The target is a peptidyl-prolyl cis-trans isomerase.

Target sequence: MNRMIKPLALSALTLTLAACSQQEQYPVSEKELTTEEQKQAYALGSSVGRFVGRNLDQQEDAEVMLDRNMVIAGFVDAVKGEVKLSEEEAETLLNDLRSTVMEQRKNVLGSKAAEEGEAYQQENAEKEGVTVTDSGLQYEVLEQGSGTSPVAEDTVEVHYEGSLVNGEVFDSSYERGEPTVFPLNRVIPGWTEGLQLMKEGGKYRFVIPSDLAYGEREVGDGQIPPNSTLIFTVELLDVKEQQNQESETNGQ

Starting binder sequence: MSEELKALMRKILKAFFSDPNGYQFYIFLARLEFGEEIVKKIKEKLGRIPYSPESMEDYFLSD

Folding the sequences together gives this model.
């Protein structure tokens, strides 16, 4: 009796097609940069490309995925004077994209920051030595000062370092190598409240809920996501009292 | 400073607190129009977190 021969053509064809599947690659120049003119031209192109690449990375952080080959194709067409979209059509599409990216960053990055911030605040509030004020500001005395406490109208001189709950530092006077001076009524509410709890010479750690910081605003080049809880260590070096604006004197 | 620079700096400040892609775009324009030294000064002023957004403009636009 005849043996059954099972055709494997579909399985082999499937494996062949999977092996031939190609990922999209961005073309790179094979030319060497030998002349000054070639280097200048390349520098112009790569400068624009770096800016566009950073924009695309920020969109992707919020799960907005543009086809990078189509971005490159649009750039090439524009350099050749052969664009496929009118300026009006492109403007409309880019405005819609901007709105989508801003909303998605608020929803994706902002929700994550709010969740992580709430968890951090709850854990920190249970630590020995931490006080939570009526506003929700949290502080811990690292070094008690003995001098003057500022009022909101004063100018303060500080060393400070600010970070996100994940430990990423976004600002540090220590890294700059010099103290910084702030009018205390021109900073975020958590600082205005918190530094008034300090005395000159003191050092506190603050955990600042987003309501007392930047709220739903995204700050910087993506450094501070929407709804971020901020952590500051502040050394109060000097209090410069406001002589002409004692709070009860309204100059009437 | 020139009125053109002040106008761009106001756009930079607004975007710094709301629109990271717009911020990058206006910084890119500032670098092209006014040079890297101006951009460095702009970034140094903006790096003073914890300034409040509502109070930042006077500080930011000062020399």
């Amino acid at each position: 009796m005849n043996r059954m021969i099972k055709p494997l053509a579909l399985s082999a064809l499937t494996l062949t097609l999977a092996a031939c599947s190609q990922q999209e690659q961005y073309p790179v120049s094979e030319k060497e940069l030998t002349t000054e003119e070639q280097k200048q031209a390349y520098a112009l192109g790569s400068s624009v490309g770096r800016f566009v690449g950073r924009n695309l990375d920020q969109q992707e952080d919020a799960e907005v995925m543009l086809d990078r080959n189509m971005v490159i194709a649009g750039f090439v067409d524009a350099v050749k004077g052969e664009v496929k979209l009118s300026e009006e059509e492109a403007e409309t599409l880019l405005n819609d994209l901007r709105s989508t990216v801003m909303e998605q960053r608020k929803n994706v990055l902002g929700s994550k920051a709010a969740e992580e911030g709430e968890a951090y605040q709850q854990e920190n509030a249970e630590k020995e030595g931490v006080t939570v004020t009526d506003s929700g500001l949290q502080y811990e005395v690292l070094e008690q000062g003995s001098g003057t406490s500022p009022v909101a109208e004063d100018t303060v001189e500080v060393h400070y370092e600010g970070s996100l709950v994940n430990g990423e530092v976004f600002d540090s006077s220590y890294e700059r190598g010099e103290p910084t001076v702030f009018p205390l009524n021109r900073v975020i509410p958590g600082w205005t409240e918190g530094l008034q709890l300090m005395k000159e010479g003191g050092k506190y750690r603050f955990v600042i809920p987003s309501d007392l910081a930047y709220g739903e605003r995204e700050v910087g080049d993506g450094q501070i996501p929407p709804n971020s809880t901020l952590i500051f260590t502040v050394e109060l070096l000097d209090v410069k009292e406001q002589q002409n604006q004692e709070s009860e004197t309204n100059g009437q | 400073m020139s009125e053109e620079l002040k106008a761009l700096m106001r756009k930079i400040l607004k975007a710094f607190f709301s629109d990271p892609n717009g911020y990058q775009f206006y910084i890119f324009l500032a670098r092209l129009e006014f040079g890297e030294e101006i951009v460095k000064k702009i970034k140094e002023k903006l790096g003073r977190i914890p300034y409040s957004p509502e109070s930042m403009e006077d500080y930011f636009l000062s020399d």

All structures and binding outcomes described here are computational predictions, and none was measured in an experiment.

The first variant carried P50R. The binder's loop residue P50 sat against the target's Y160, F182, V187, I188 and W191, and made a backbone hydrogen bond with I188. The mutation was predicted to diminish binding. No reliable bound structure emerged, but a long, charged arginine is probably a poor substitute for a compact ring in such a hydrophobic pocket.

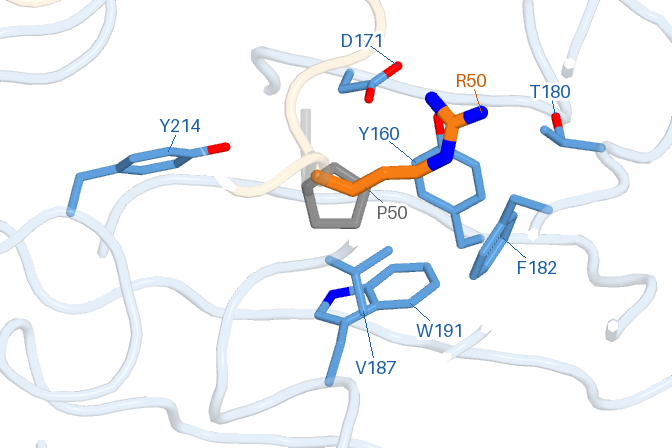
P50R near the target's Y160, F182, V187 and W191, with the old side chain in gray, the new one in orange and target residues in blue. Only one of the repeated predictions is pictured each time, with dashes for its possible hydrogen bonds; the text goes by what most predictions agree on, which may be fewer bonds.

S52N changed a serine in the same binder loop, which touched the target's V187 and hydrogen-bonded to the backbone of R186 through both its main chain and its side chain. Predicted binding was essentially unchanged. Asparagine kept the main-chain bond and the V187 contact but lost the side-chain bond, while the binder's S55 gained a backbone hydrogen bond to R186. The loss and gain may have offset each other.

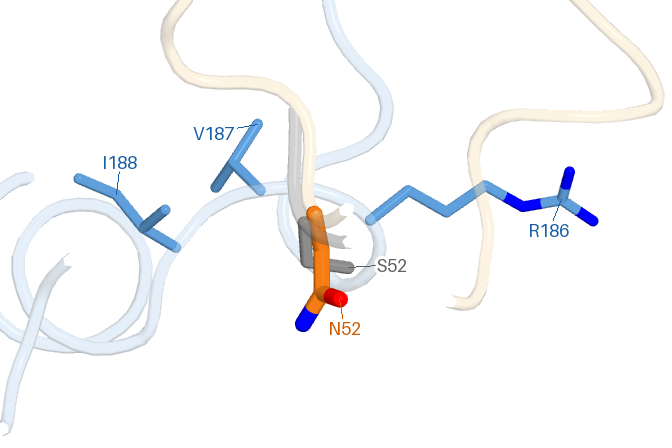
S52N beside the target's R186, V187 and I188.

S55L altered a residue in the binder's fourth helix that rested against the target's R186. This too left predicted binding about where it was. Leucine still lay against R186 and added a backbone hydrogen bond to it, suggesting that the position tolerates a larger, nonpolar side chain without profiting from it.

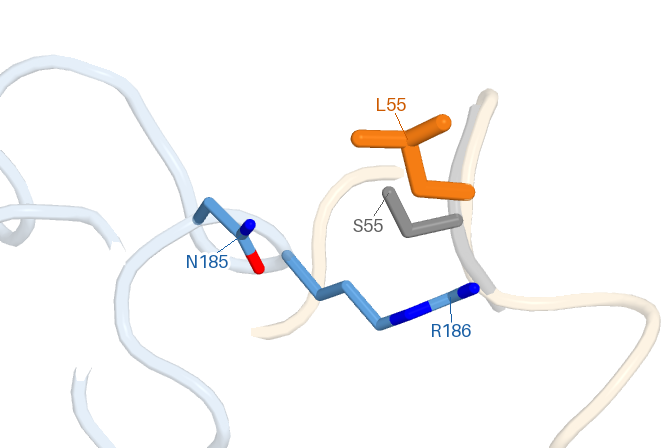
S55L with the target's N185 and R186.

P50M returned to the binder proline lodged among the target's Y160, F182, V187, I188 and W191. Methionine was predicted to diminish binding sharply, and the variant could not be placed on the target with confidence. Since methionine is nonpolar, charge alone cannot explain the results at this position. Both replacements gave up the ring that restrains the backbone, so proline's shape and rigidity probably mattered.

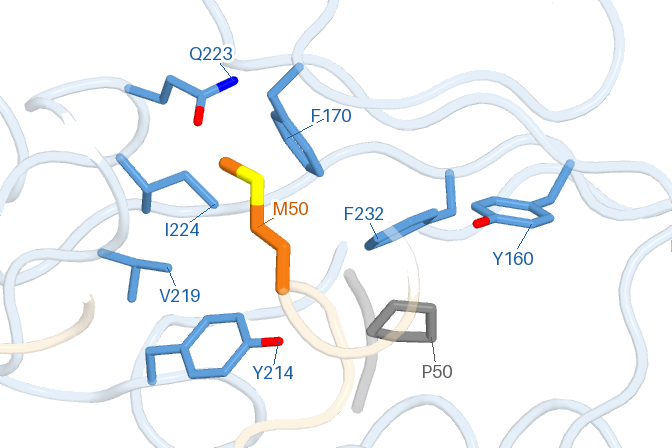
P50M, with the variant laid onto the earlier design's pose, near the target's Y160, F170, Y214 and F232.

Next came I49Y. The binder's loop residue I49 contacted the target's F170, Y214 and I224, with a backbone hydrogen bond to D171. The mutation was predicted to boost binding, and this variant became the running best. Tyrosine retained F170, I224 and the D171 bond, added packing against D171 and V219, and exchanged packing on Y214 for a hydrogen bond involving the backbone. A larger ring with a polar tip seemed to suit this partly aromatic, partly polar site.

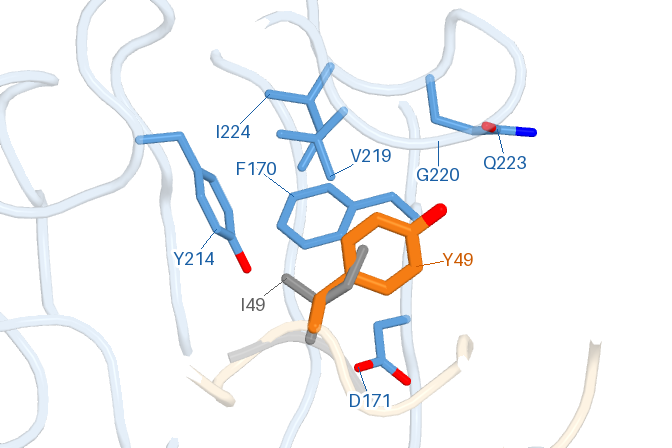
I49Y among the target's F170, D171, Y214, V219 and I224.

On that new background, F17W enlarged a residue in the binder's first helix that lay against the target's Y214 and V219. It was predicted to diminish binding severely. Tryptophan kept both contacts, reached R217 and formed a backbone hydrogen bond with E218, so the contacts do not explain the loss. Its double ring may have been too bulky to sit comfortably.

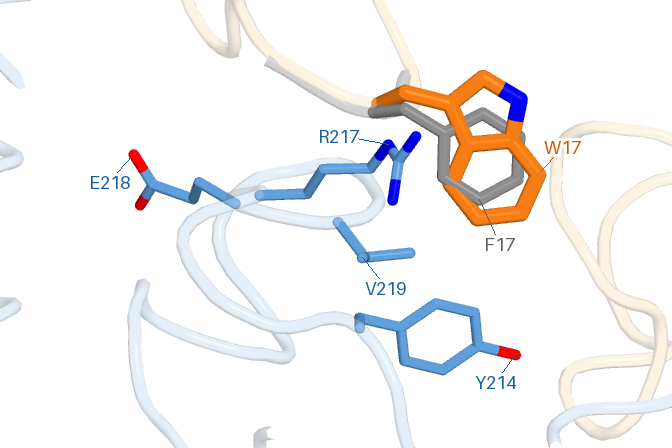
F17W next to the target's Y214, R217, E218 and V219.

One variant combined P20R and Y23W in the binder's second helix, where P20 touched the target's R105 and E218, and Y23 touched D221. Together they were predicted to diminish binding greatly. R20 hydrogen-bonded to the target's Q58, contacted G222 and formed a salt bridge and a hydrogen bond with D221, but left E218 and came close to the positively charged R105. W23 stayed on D221, and the binder's N21 switched its hydrogen bond from the target's Q58 to N55. Charge repulsion or tryptophan's bulk may have hurt, but the two mutations could not be judged separately.

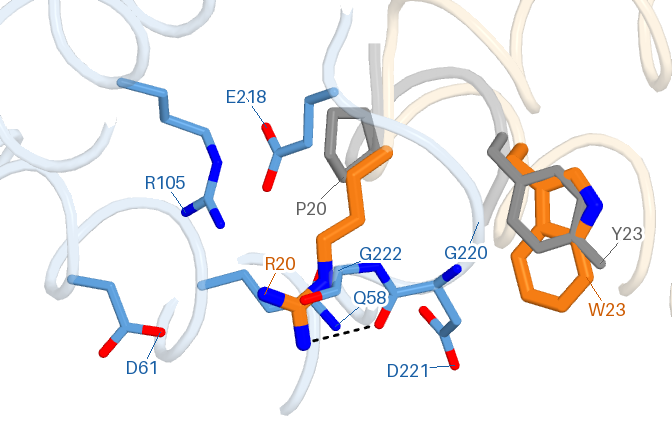
P20R and Y23W with the target's Q58, R105, E218, D221 and G222.

Y23R, made alone, replaced the binder tyrosine that leaned on the target's D221. A steep drop in binding was predicted, with no dependable model of the complex. An arginine near an aspartate might look like a ready salt bridge, but the result suggested that tyrosine's flat ring served this spot better than a flexible positive charge.

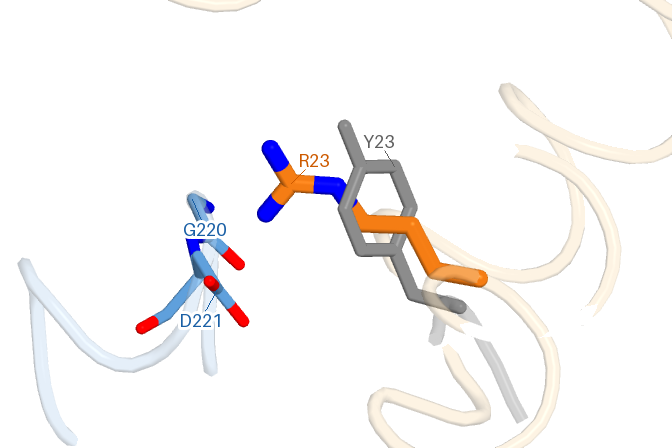
Y23R near the target's G220 and D221.

In the binder's fourth helix, P53W replaced a proline nestled against the target's Y214 and R217. This variant was predicted to diminish binding. Tryptophan touched only R217, and the neighboring binder residue E54 lost its salt bridge to that arginine. The large ring probably disturbed a snug local arrangement.

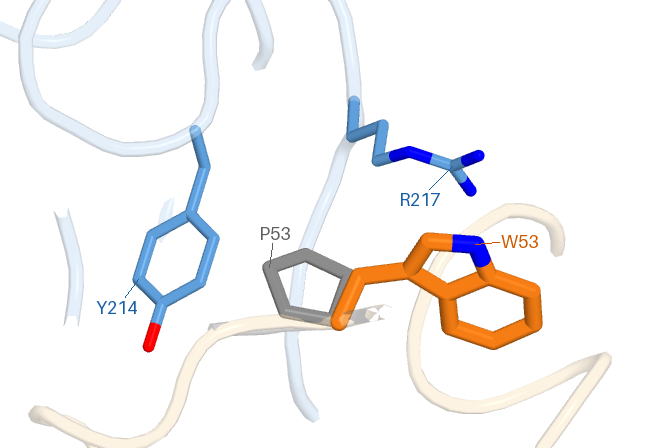
P53W beside the target's Y214 and R217.

F16L changed a residue in the binder's first helix that covered the target's V219 and G220 and shared a backbone hydrogen bond with G220. Leucine was predicted to diminish binding markedly, and the binder's placement became uncertain. Glycine leaves the target's backbone exposed, and a flat aromatic ring may lie on such a surface better than a branched side chain.

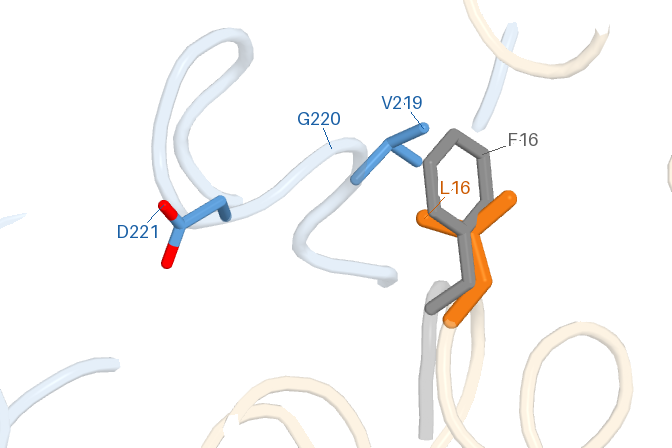
F16L by the target's V219, G220 and D221.

E54V replaced the glutamate in the binder's fourth helix that formed a salt bridge with the target's R217. Predicted binding fell a long way, and no trustworthy arrangement of the two proteins was found. Valine cannot pair with arginine and is also a poor helix former. The salt bridge had disappeared with P53W as well, which supported the inference that it mattered.

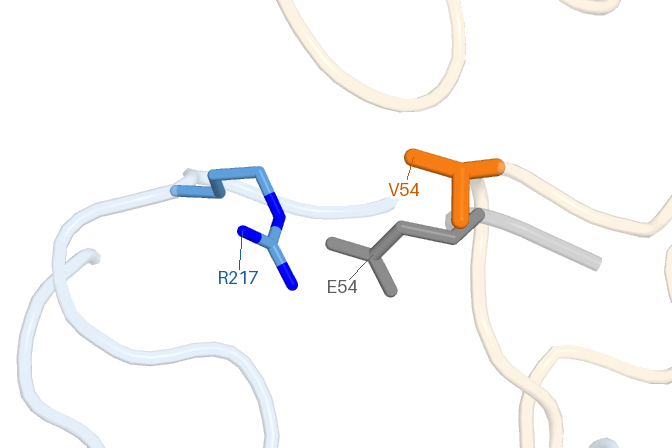
E54V with the target's R217.

G47S added a side chain to a binder loop glycine whose backbone hydrogen-bonded to the target's R176. The mutation was predicted to boost binding and joined I49Y in the running best. Serine kept that bond, and the adjacent binder residue R48 gained contact with the target's T180. Serine made no new contact itself, so it may have helped by steadying the loop.

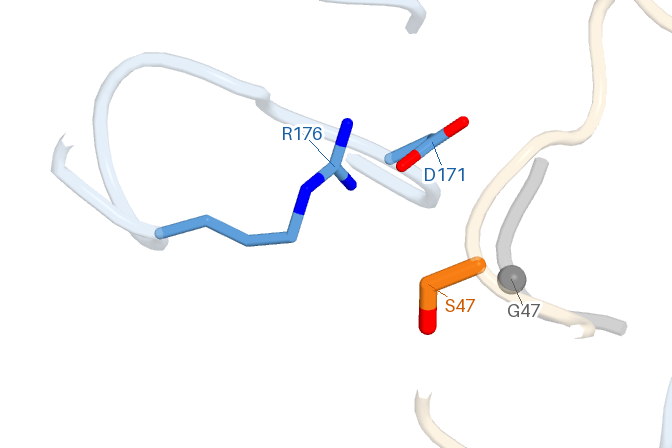
G47S near the target's D171 and R176.

F25Y and R48M were then tried together. F25, in the binder's second helix, touched the target's F51, while the loop residue R48 lay against T180, F182 and the like-charged R176. The pair was predicted to diminish binding substantially. Y25 stayed on F51, and M48 kept T180 and F182 but left R176. The binder's N21 also gained a hydrogen bond to the target's Q59, and P50 regained contact with V187. Removing an apparent repulsion was therefore not enough. Lost packing on R176 or a hydroxyl near nonpolar F51 could have been costly, but neither mutation was tested alone.

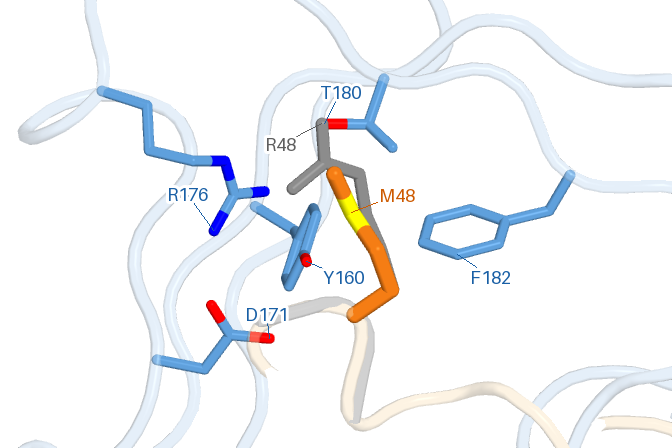
R48M with the target's R176, T180 and F182.

Another variant paired F17Y with N21Q. The binder's F17 rested on the target's Y214 and V219, and N21, in the second helix, touched N55. This combination was predicted to boost binding, and both mutations entered the running best. Y17 kept the same partners, consistent with a site suited to a single ring. Q21 hydrogen-bonded to both the side chain and backbone of the target's N55 and reached V101, although the binder's Q24 lost a hydrogen bond to Q58. Glutamine's extra reach is a plausible reason, but the gain belonged to the pair.

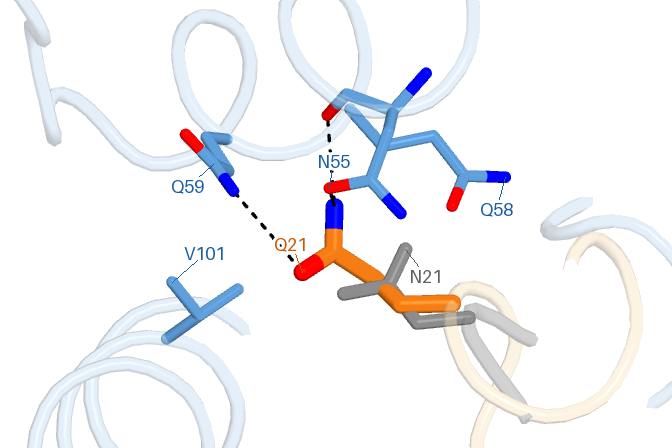
N21Q among the target's N55, Q58, Q59 and V101.

Q21Y and Y23H followed. The binder's Q21 held those hydrogen bonds to the target's N55 and touched V101, while Y23 lay on D221. The two mutations were predicted to diminish binding. Y21 contacted N55 and R98 but gave up the hydrogen bonds and V101, and H23 remained on D221. The binder's S18 also lost its backbone hydrogen bond with the target's E218. The missing bonds may account for the decline, though histidine could have contributed.

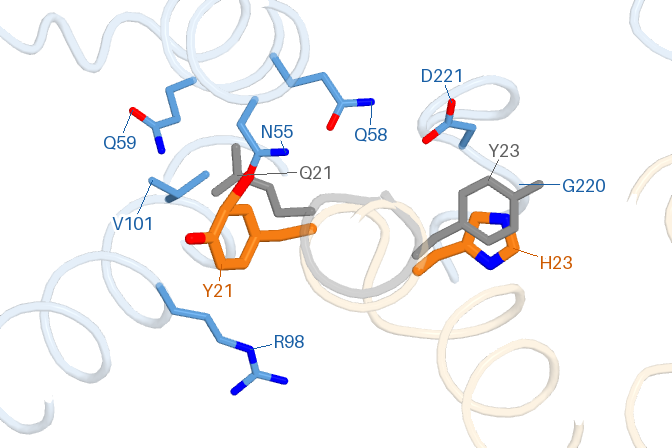
Q21Y and Y23H with the target's N55, R98, V101 and D221.

P20S changed the proline at the start of the binder's second helix, which now touched the target's E218 and G222. It made no appreciable difference to predicted binding, and the running best kept proline. Serine hydrogen-bonded to the target's Q58, R105 and E218, and the binder's D19 picked up contact with M102. These polar bonds may merely have compensated for proline's packing and rigidity.

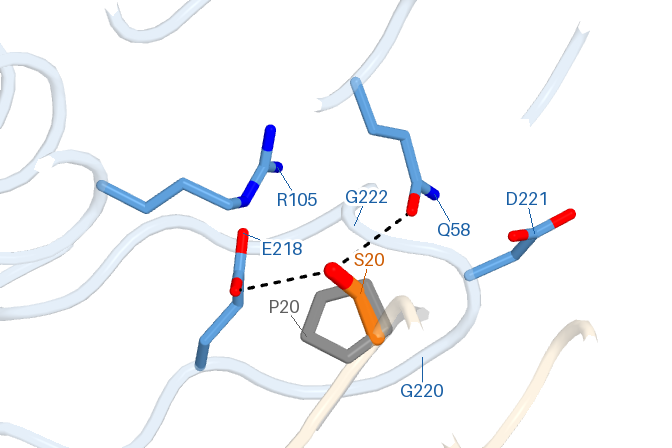
P20S near the target's Q58, R105, E218 and G222.

The best design overall carried F17Y, N21Q, G47S and I49Y. It was predicted to bind far better than the starting binder, with a confidently modelled interface.

Final binder sequence: MSEELKALMRKILKAFYSDPQGYQFYIFLARLEFGEEIVKKIKEKLSRYPYSPESMEDYFLSD

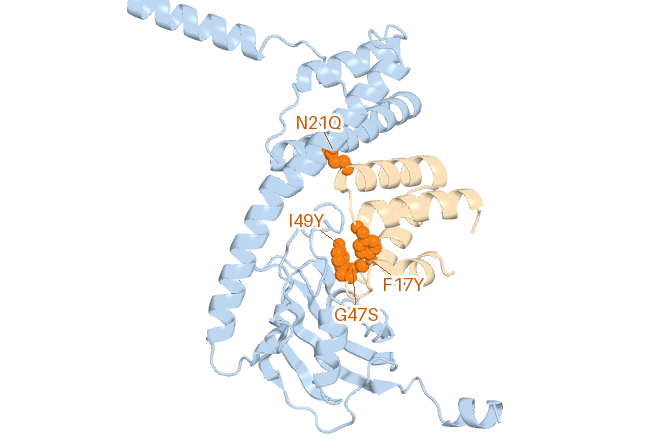
The whole final complex, with the target in pale blue, the binder in pale orange and the side chains that differ from the start as orange spheres.

For this target, the predictions favor a binder loop that places proline at position 50 in the pocket formed by the target's Y160, F182, W191 and F232. Beside it, they favor tyrosine at binder position 49, against the target's F170, D171 and V219, and serine over glycine at 47. The binder's P53 and E54 supply a compact ring and a negative charge next to the target's R217.

Along the target's loop from Y214 to D221, the predictions favor single aromatic rings on the binder: phenylalanine at 16, tyrosine or phenylalanine at 17, and tyrosine at 23. The binder's Q21, introduced together with Y17, offers hydrogen bonds to the target's N55. Its F25 and F28 cover the target's F51, though neither was varied alone. Binder positions 20, 52 and 55 each tolerated a substitution without gain.

The predictions argue against replacing the binder's P50, putting tryptophan at 17 or 53, arginine at 23 or leucine at 16, and giving up the acid at 54. They also caution against trusting added contacts alone, since several variants gained them with no improvement in predicted binding.